Editing a minibinder against a bacterial HNH endonuclease motif protein

The target was a bacterial HNH endonuclease signature motif containing protein, or possibly one domain of it: MSDDRYVREVDDDALRREKVRARELRQTSWWRRRIAAGLCHYCRRVVGAKALTLDHVVPLVRGGRSIRANMVPACKDCNNKKHSLLAWEWQAYLDQLDRSVDS

The starting design was a minibinder of 63 residues: NIRSAIRRFAREVLRELLEDGDIKSEEEIEKIFLEILEEMGMTDEEEAKAIFEELMREMKAAQ

Backbone model:
Amino acid sequence: MSDDRYVREVDDDALRREKVRARELRQTSWWRRRIAAGLCHYCRRVVGAKALTLDHVVPLVRGGRSIRANMVPACKDCNNKKHSLLAWEWQAYLDQLDRSVDS
Amino acid sequence: NIRSAIRRFAREVLRELLEDGDIKSEEEIEKIFLEILEEMGMTDEEEAKAIFEELMREMKAAQ
């Protein structure tokens, strides 16, 4: 029987491994193609490839993984908003962006 | 609208998950898919599962 009476949300070794994986994926042709258009995933603005950051949709600290499905290019403005806004504020921002694109 | 944007993103997520050589289990694919959609605002688990099933069907039909 395992002696894991508490399940931690994120293990320190797992977090370190996921950061290494993200660094490795950032160096691949997949990521280079992903940022080539210079397009932010969230706001859809073209800011240039050098202005894009790699954002984990599900954050690593909440159990997200460094896999292609969870990694998107984000401009500094969207990255800052995601990290500084409350969850409901971030969702409202996403809703606002979605309406703007559909109109 | 929010559902159109989520569906477009969901299709890309599923494609990337299916193409990922390190993710072999359909159970794991669905779990990750649902987690990512929740982060993008899809908090209704039943709706997210329905989208997963619909997209899987679409990708099988496209072969």

The site centered on target loops bearing the nonpolar Val57, Val58, Ile67 and Ala69, along with His41 and Tyr42. Around them lay Arg62, Arg65 and Arg68, and a helix carrying Gln91, Asp95 and Asp98. The binder faced this surface with its first two helices.

All structures and binding outcomes here were computed predictions, not laboratory measurements. Each candidate was made by editing the template, meaning the best binder so far.

1. Glu35Trp/Glu39Gln altered the second helix, where Glu35 grazed the target's Val58. Glu39 lay against the target's Val57 and Val58, with a salt bridge to Arg62 and a backbone hydrogen bond to Gln91. Predicted binding was sharply reduced, and no reliable pose emerged. Losing the charge pair or adding a bulky ring may have been responsible.

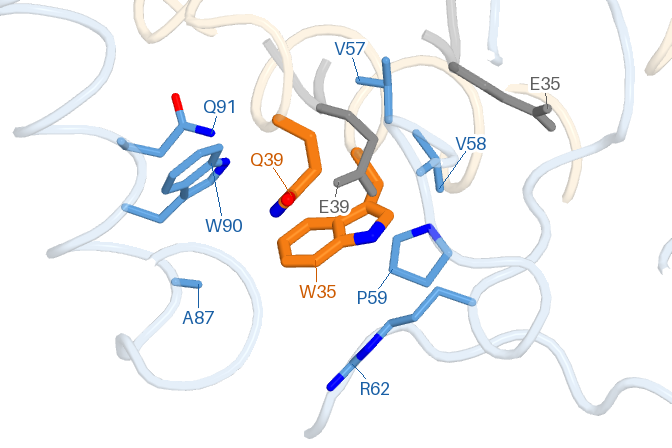
Glu35Trp/Glu39Gln is shown near target Val57, Val58, Arg62 and Gln91, with old side chains in gray, new ones in orange and target residues in blue. In every panel, a dashed line is a polar contact in that particular model; the text follows the consensus of the predictions, so the two can differ.

2. Ile36Met/Glu39Pro replaced the same Glu39 along with Ile36, which rested on the target's Val57, Ala69 and Asn70. The pair was predicted to destabilize the complex greatly. The binder shifted, putting Met36 against target Val58, Arg65, Ile67 and Asn70, and Pro39 against Val58 and Arg62. Its first helix lost a hydrogen bond to target Trp30. Proline may have distorted the second helix.

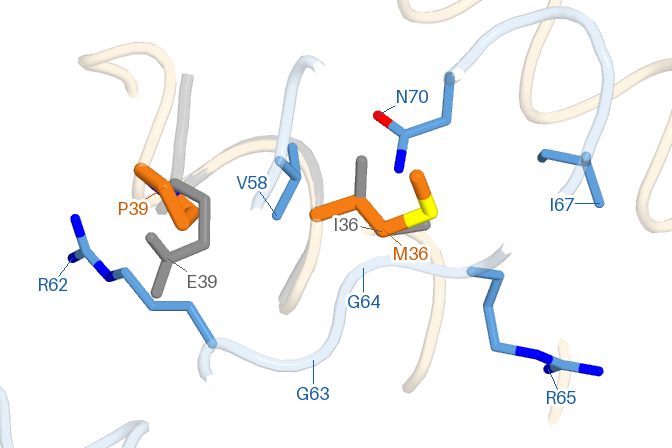
Ile36Met/Glu39Pro is shown near target Val58, Arg62, Arg65 and Ile67, with the old binder laid onto the new pose.

3. In Arg3Asn/Ile32Asp/Met40Tyr, the old Arg3 had no consistent partner, Ile32 touched target Ile67, and Met40 touched target Tyr42 and Val57. Predicted binding fell steeply, and the binder could not be placed with confidence. A charge facing the nonpolar Ile67 was one plausible cost.

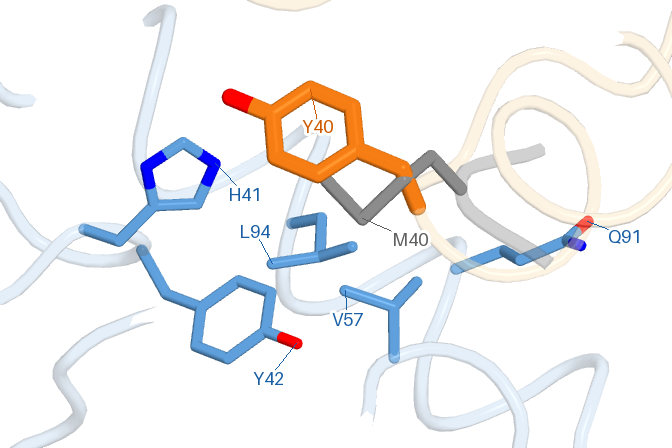
Met40Tyr is shown with target His41, Tyr42 and Val57.

4. Ala5Arg/Asp22Glu changed a first-helix alanine that brushed target Asp98 and a loop aspartate with no lasting contact. Predicted binding was improved, and this candidate became the template. Arg5 lay against Asp98 and formed a salt bridge with it, Glu22 just reached target Arg21, and the binder's Met40 gained contact with target His41. The salt bridge seemed the likeliest benefit, though neither edit was tested alone.

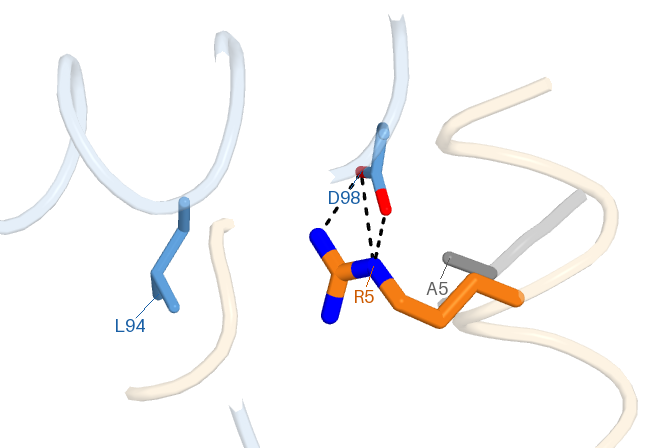
Ala5Arg is shown with target Leu94 and Asp98.

5. Glu39His/Lys49Arg exchanged the partner of target Arg62 and a third-helix lysine with no steady hold on the target. Predicted binding was reduced. His39 stayed against target Val57 and Val58 but lacked the salt bridge and the backbone bond to Gln91, while Arg49 found no partner. Those lost polar contacts probably explained the decline.

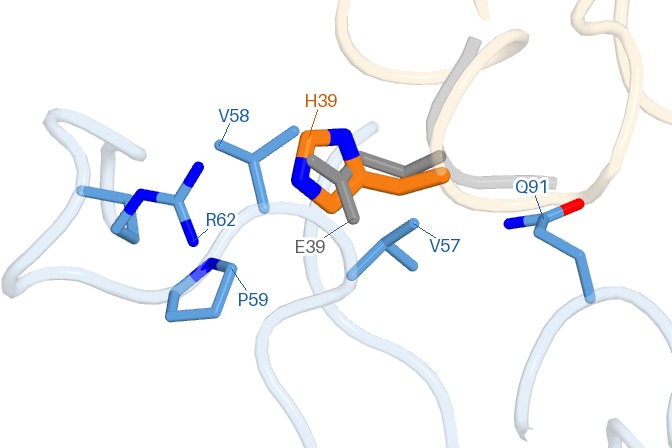
Glu39His is shown with target Val57, Val58, Arg62 and Gln91.

6. Glu16Lys/Ile36Trp involved both contact helices. Glu16 had hydrogen-bonded to target Trp30 and leaned on Arg68 and Ala69, while Ile36 sat on target Val57, Ala69 and Asn70. The edits were predicted to destabilize the complex severely, leaving no trustworthy pose. Lysine could not accept that hydrogen bond and may have been repelled by Arg68, and tryptophan may have been too large.

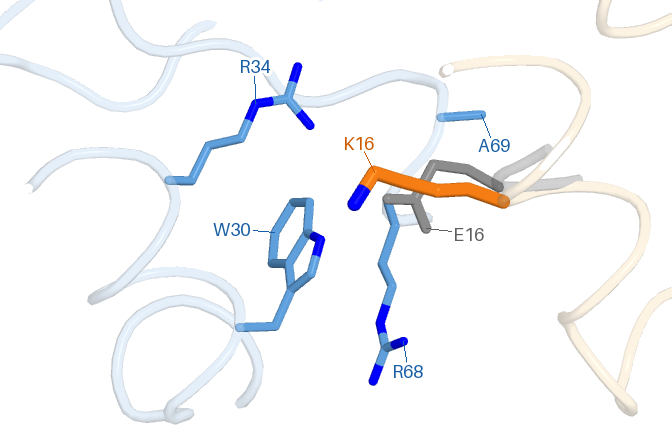
Glu16Lys is shown near target Trp30, Arg34, Arg68 and Ala69, with the candidate laid onto the template's pose.

7. Phe9Leu/Val13Met/Met40Asn replaced a ring lying on target His41 and Val72, a valine skimming target Ala69, and a methionine against target His41, Tyr42 and Val57. A large drop in predicted binding followed. The pose was uncertain, but shrinking both side chains beside His41 could have loosened the packing there.

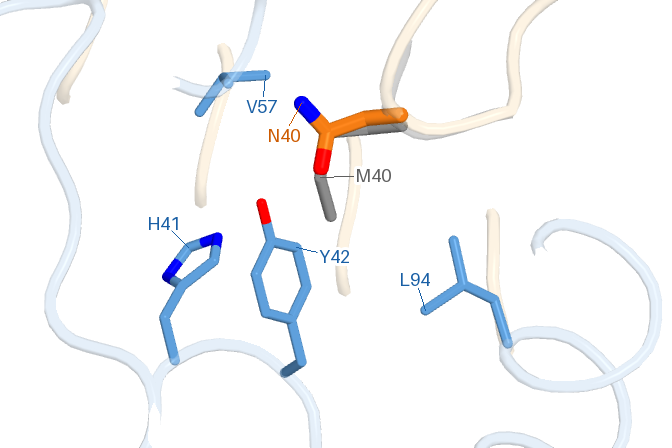
Met40Asn is shown with target His41, Tyr42, Val57 and Leu94.

8. Glu35Pro/Ile36Glu changed second-helix neighbors, the first lightly touching target Val58 and the second seated on Val57, Ala69 and Asn70. Predicted binding was greatly reduced, with no dependable placement. Proline may have broken the helix, and glutamate was probably costly to bury on a largely nonpolar patch.

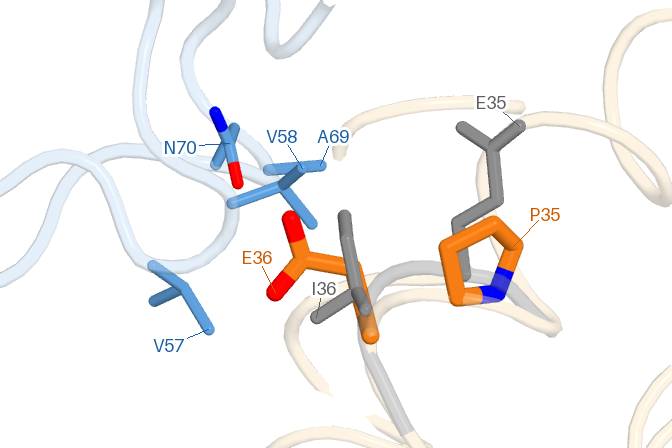
Glu35Pro/Ile36Glu is shown near target Val57, Val58, Ala69 and Asn70, with the candidate laid onto the template's pose.

9. Glu39Arg/Met40Trp swapped the glutamate paired with target Arg62 and the methionine beside target His41, Tyr42 and Val57. This was predicted to destabilize the complex strongly. No clear pose remained, so repulsion from Arg62 and crowding by tryptophan were only possible explanations.

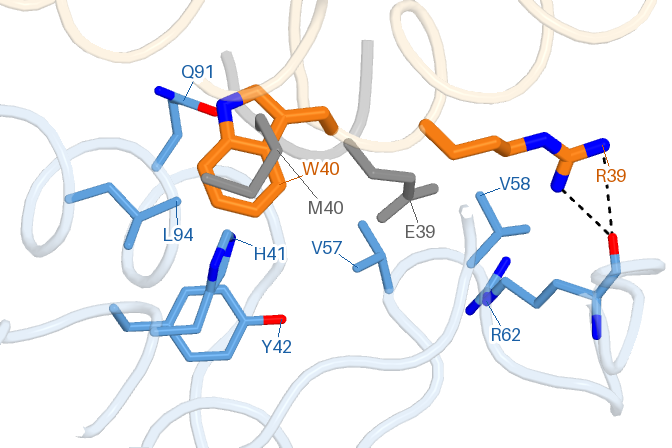
Glu39Arg/Met40Trp is shown with target His41, Tyr42, Val57 and Arg62.

10. Ile2Tyr/Leu17Tyr/Ile36Trp put aromatic rings where Ile2 had met target Asp98, Leu17 had met target Ala69, and Ile36 had met target Val57, Ala69 and Asn70. Predicted binding was much reduced. Tyr2 kept its partner, but Tyr17 moved to target Ile67 and Trp36 lay on target Val57 and Val58. The binder's Phe9 and Ile32 lost target Val72 and Ile67 respectively, and its Glu16 lost the bond to Trp30. The added bulk seemed to disturb the surrounding fit.

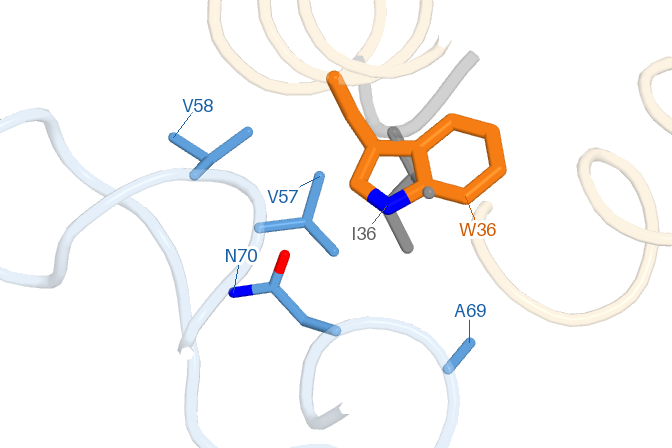
Ile36Trp is shown with target Val57, Val58, Ala69 and Asn70.

11. Glu39Met/Met40Glu transposed the residue bridging to target Arg62 and the one resting on target His41, Tyr42 and Val57. Predicted binding was essentially unchanged, and the template was kept. Met39 lost the salt bridge but retained target Val57, Val58 and the backbone bond to Gln91. Glu40 touched Val57 and hydrogen-bonded to His41, which may have offset the loss.

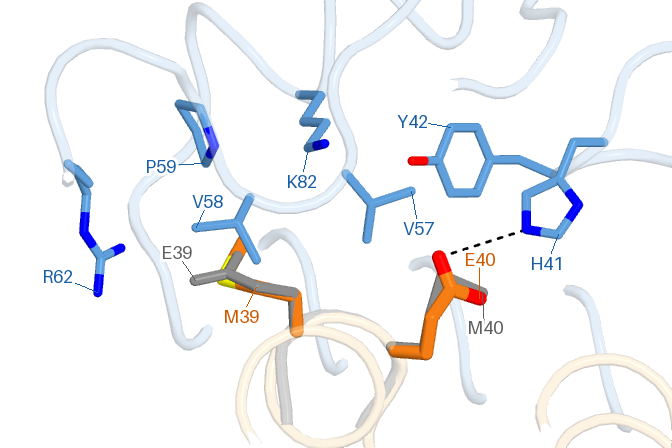
Glu39Met/Met40Glu is shown with target His41, Val57, Val58 and Arg62.

12. Ile2Val/Glu35Asp/Glu39Val shortened side chains that had, respectively, touched target Asp98, grazed Val58, and covered Val57 and Val58 while pairing with Arg62. Predicted binding dropped sharply. Val2 only skimmed target Asp95 and Asp98, and Asp35 still grazed Val58. Val39 kept the target valines but lost Arg62, and its backbone bond went to Trp90 instead of Gln91. The binder's Glu16 also lost its bond to target Trp30, so several losses may have added up.

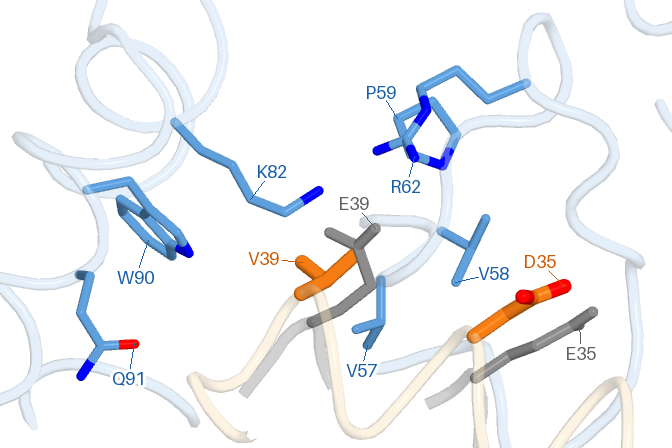
Glu35Asp/Glu39Val is shown with target Val57, Val58, Arg62, Trp90 and Gln91.

13. Ile2Ala/Phe9Gln edited the first helix where Ile2 met target Asp98 and Phe9 met target His41 and Val72. The combination was predicted to destabilize the complex greatly. Ala2 scarcely reached Asp98, and Gln9 held only His41. The binder's Ile36 lost target Val57, and its Met40 lost target His41 and Tyr42, suggesting that the phenyl ring had helped seat the second helix.

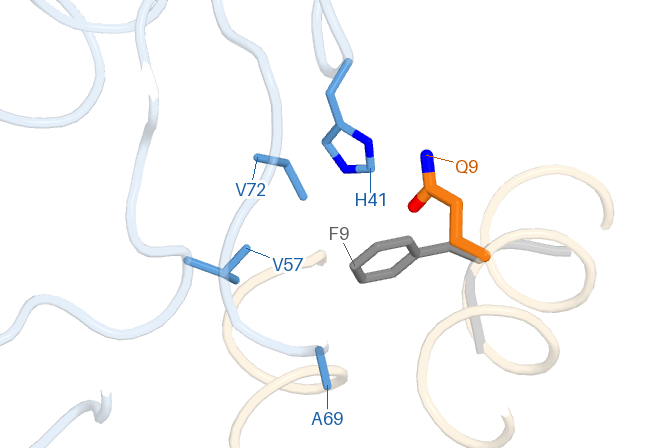
Phe9Gln is shown with target His41, Val57, Ala69 and Val72.

14. Ile2Arg/Glu39His/Met40Glu replaced the isoleucine on target Asp98, the glutamate paired with target Arg62, and the methionine on target His41, Tyr42 and Val57. The edits were predicted to stabilize the complex and were carried forward in a new template. Arg2 kept Asp98 and added a salt bridge to target Asp95. His39 held target Val57, Val58 and the backbone bond to Gln91, while Glu40 lay on target His41 and Val57 and hydrogen-bonded to the histidine. Since His39 had appeared in a loss and Glu40 in a tie, Arg2 was a plausible source of the gain, but it was never isolated.

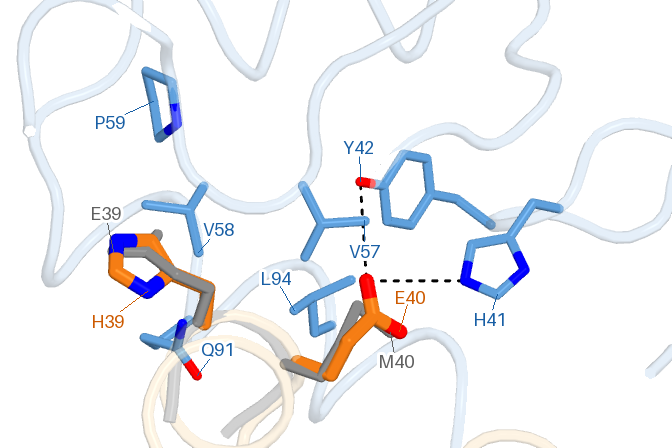
Glu39His/Met40Glu is shown with target His41, Val57, Val58 and Gln91.

15. Val13Pro/Ile23Met/Glu28Lys changed a valine grazing target Ala69, a loop isoleucine brushing target Arg65 and Ile67, and a glutamate salt-bridged to Arg65. Predicted binding was severely reduced, and the pose became unreliable. Both proline within the first helix and a positive charge facing Arg65 were likely liabilities.

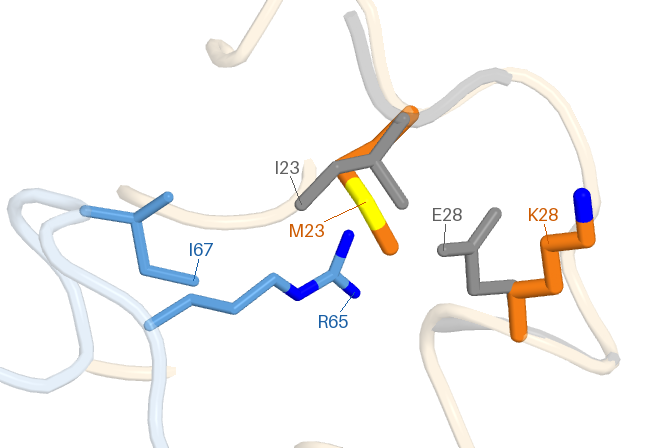
Ile23Met/Glu28Lys is shown near target Arg65 and Ile67, with the candidate laid onto the template's pose.

16. Arg5Asn/Phe9Ser exchanged the arginine paired with target Asp98 and the ring on target His41 and Val72. Predicted binding fell far below the template's. Neither new residue kept a steady contact, and the binder's Ile36 again lost target Val57. Both replacements were probably too short to reach.

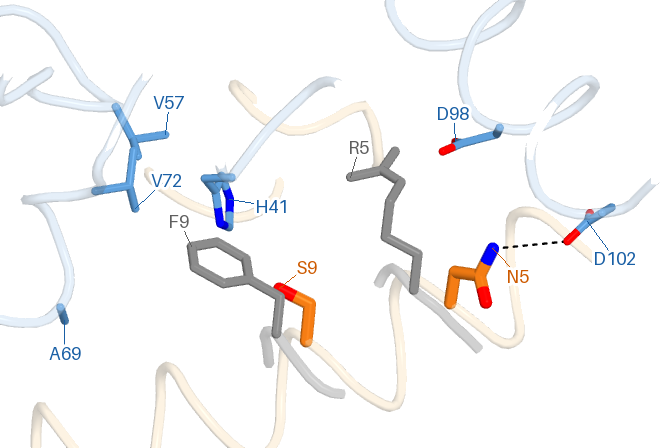
Arg5Asn/Phe9Ser is shown with target His41, Val57, Val72 and Asp98.

17. Phe9His/Glu22Asp altered that same ring on target His41 and Val72, plus a glutamate that in this template formed a salt bridge with target Arg21. The pair was predicted to destabilize the complex strongly. Asp22 preserved the bridge, whereas His9 kept His41 but lost Val72. This pointed to the smaller, more polar ring as the likelier cause.

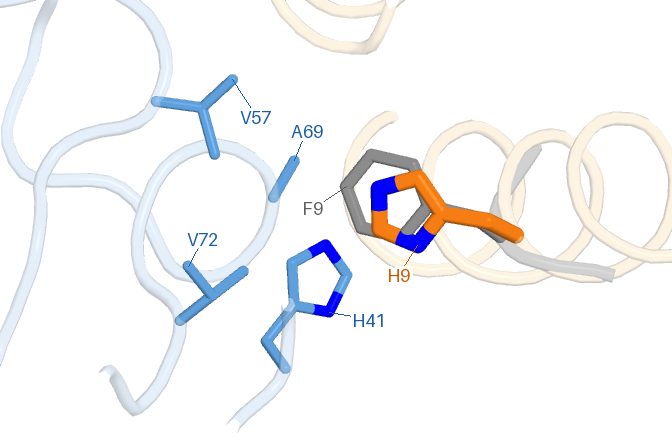
Phe9His is shown with target His41, Val57, Ala69 and Val72.

18. Glu28Trp/Glu35Phe replaced the partner of target Arg65 and a glutamate now resting on target Val58. Predicted binding was greatly reduced. Trp28 touched target Tyr6 instead, and Phe35 remained on Val58. Removing negative charge near an arginine-rich loop probably cost more than the rings returned.

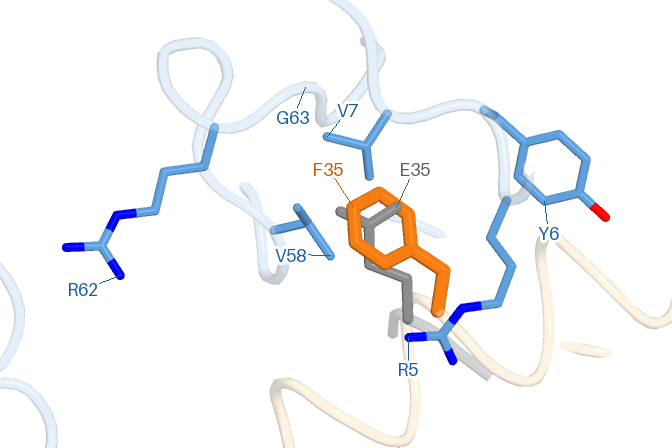
Glu35Phe is shown with target Tyr6, Val58 and Arg62.

The best design was candidate 14, which carried Ile2Arg/Ala5Arg/Asp22Glu/Glu39His/Met40Glu and had a confidently modelled interface, with predicted binding greatly improved over the start: NRRSRIRRFAREVLRELLEDGEIKSEEEIEKIFLEILEHEGMTDEEEAKAIFEELMREMKAAQ

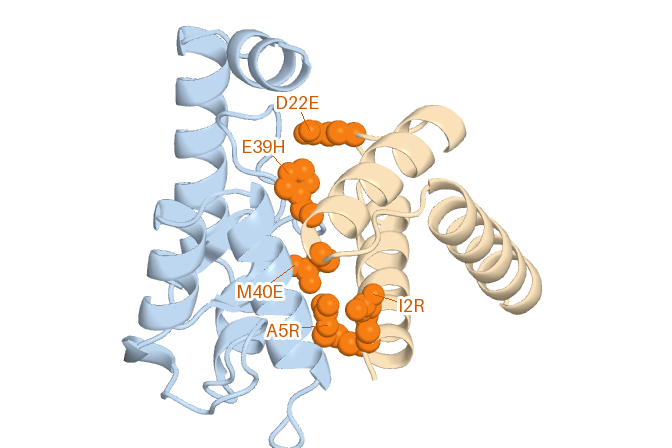
The final complex is shown with the target in pale blue, the binder in pale orange and side chains that differ from the start as orange spheres.

Against this target, the predictions favored a closely fitted nonpolar center: binder Phe9 on target His41 and Val72, Leu17 on target Ala69, Ile32 on target Ile67, and Ile36 on target Val57, Ala69 and Asn70. Around it they favored complementary charges, with binder Arg2 and Arg5 facing target Asp95 and Asp98, and binder Glu12, Glu22 and Glu28 facing target Arg34, Arg21 and Arg65. The binder's Glu16 and Glu40 supplied hydrogen bonds to target Trp30 and His41. Binder position 39 suited residues that covered target Val57 and Val58 and kept the backbone bond to Gln91: glutamate or, alongside Glu40, methionine or histidine.

Because edits always came in groups, the individual warnings remained inferences. The predictions disfavored binders with proline in the contact helices, smaller or more polar residues at 9, acids at 32 or 36, reversed charges at 16, 28 or 39, or large aromatic rings at 17, 28, 35, 36 or 40.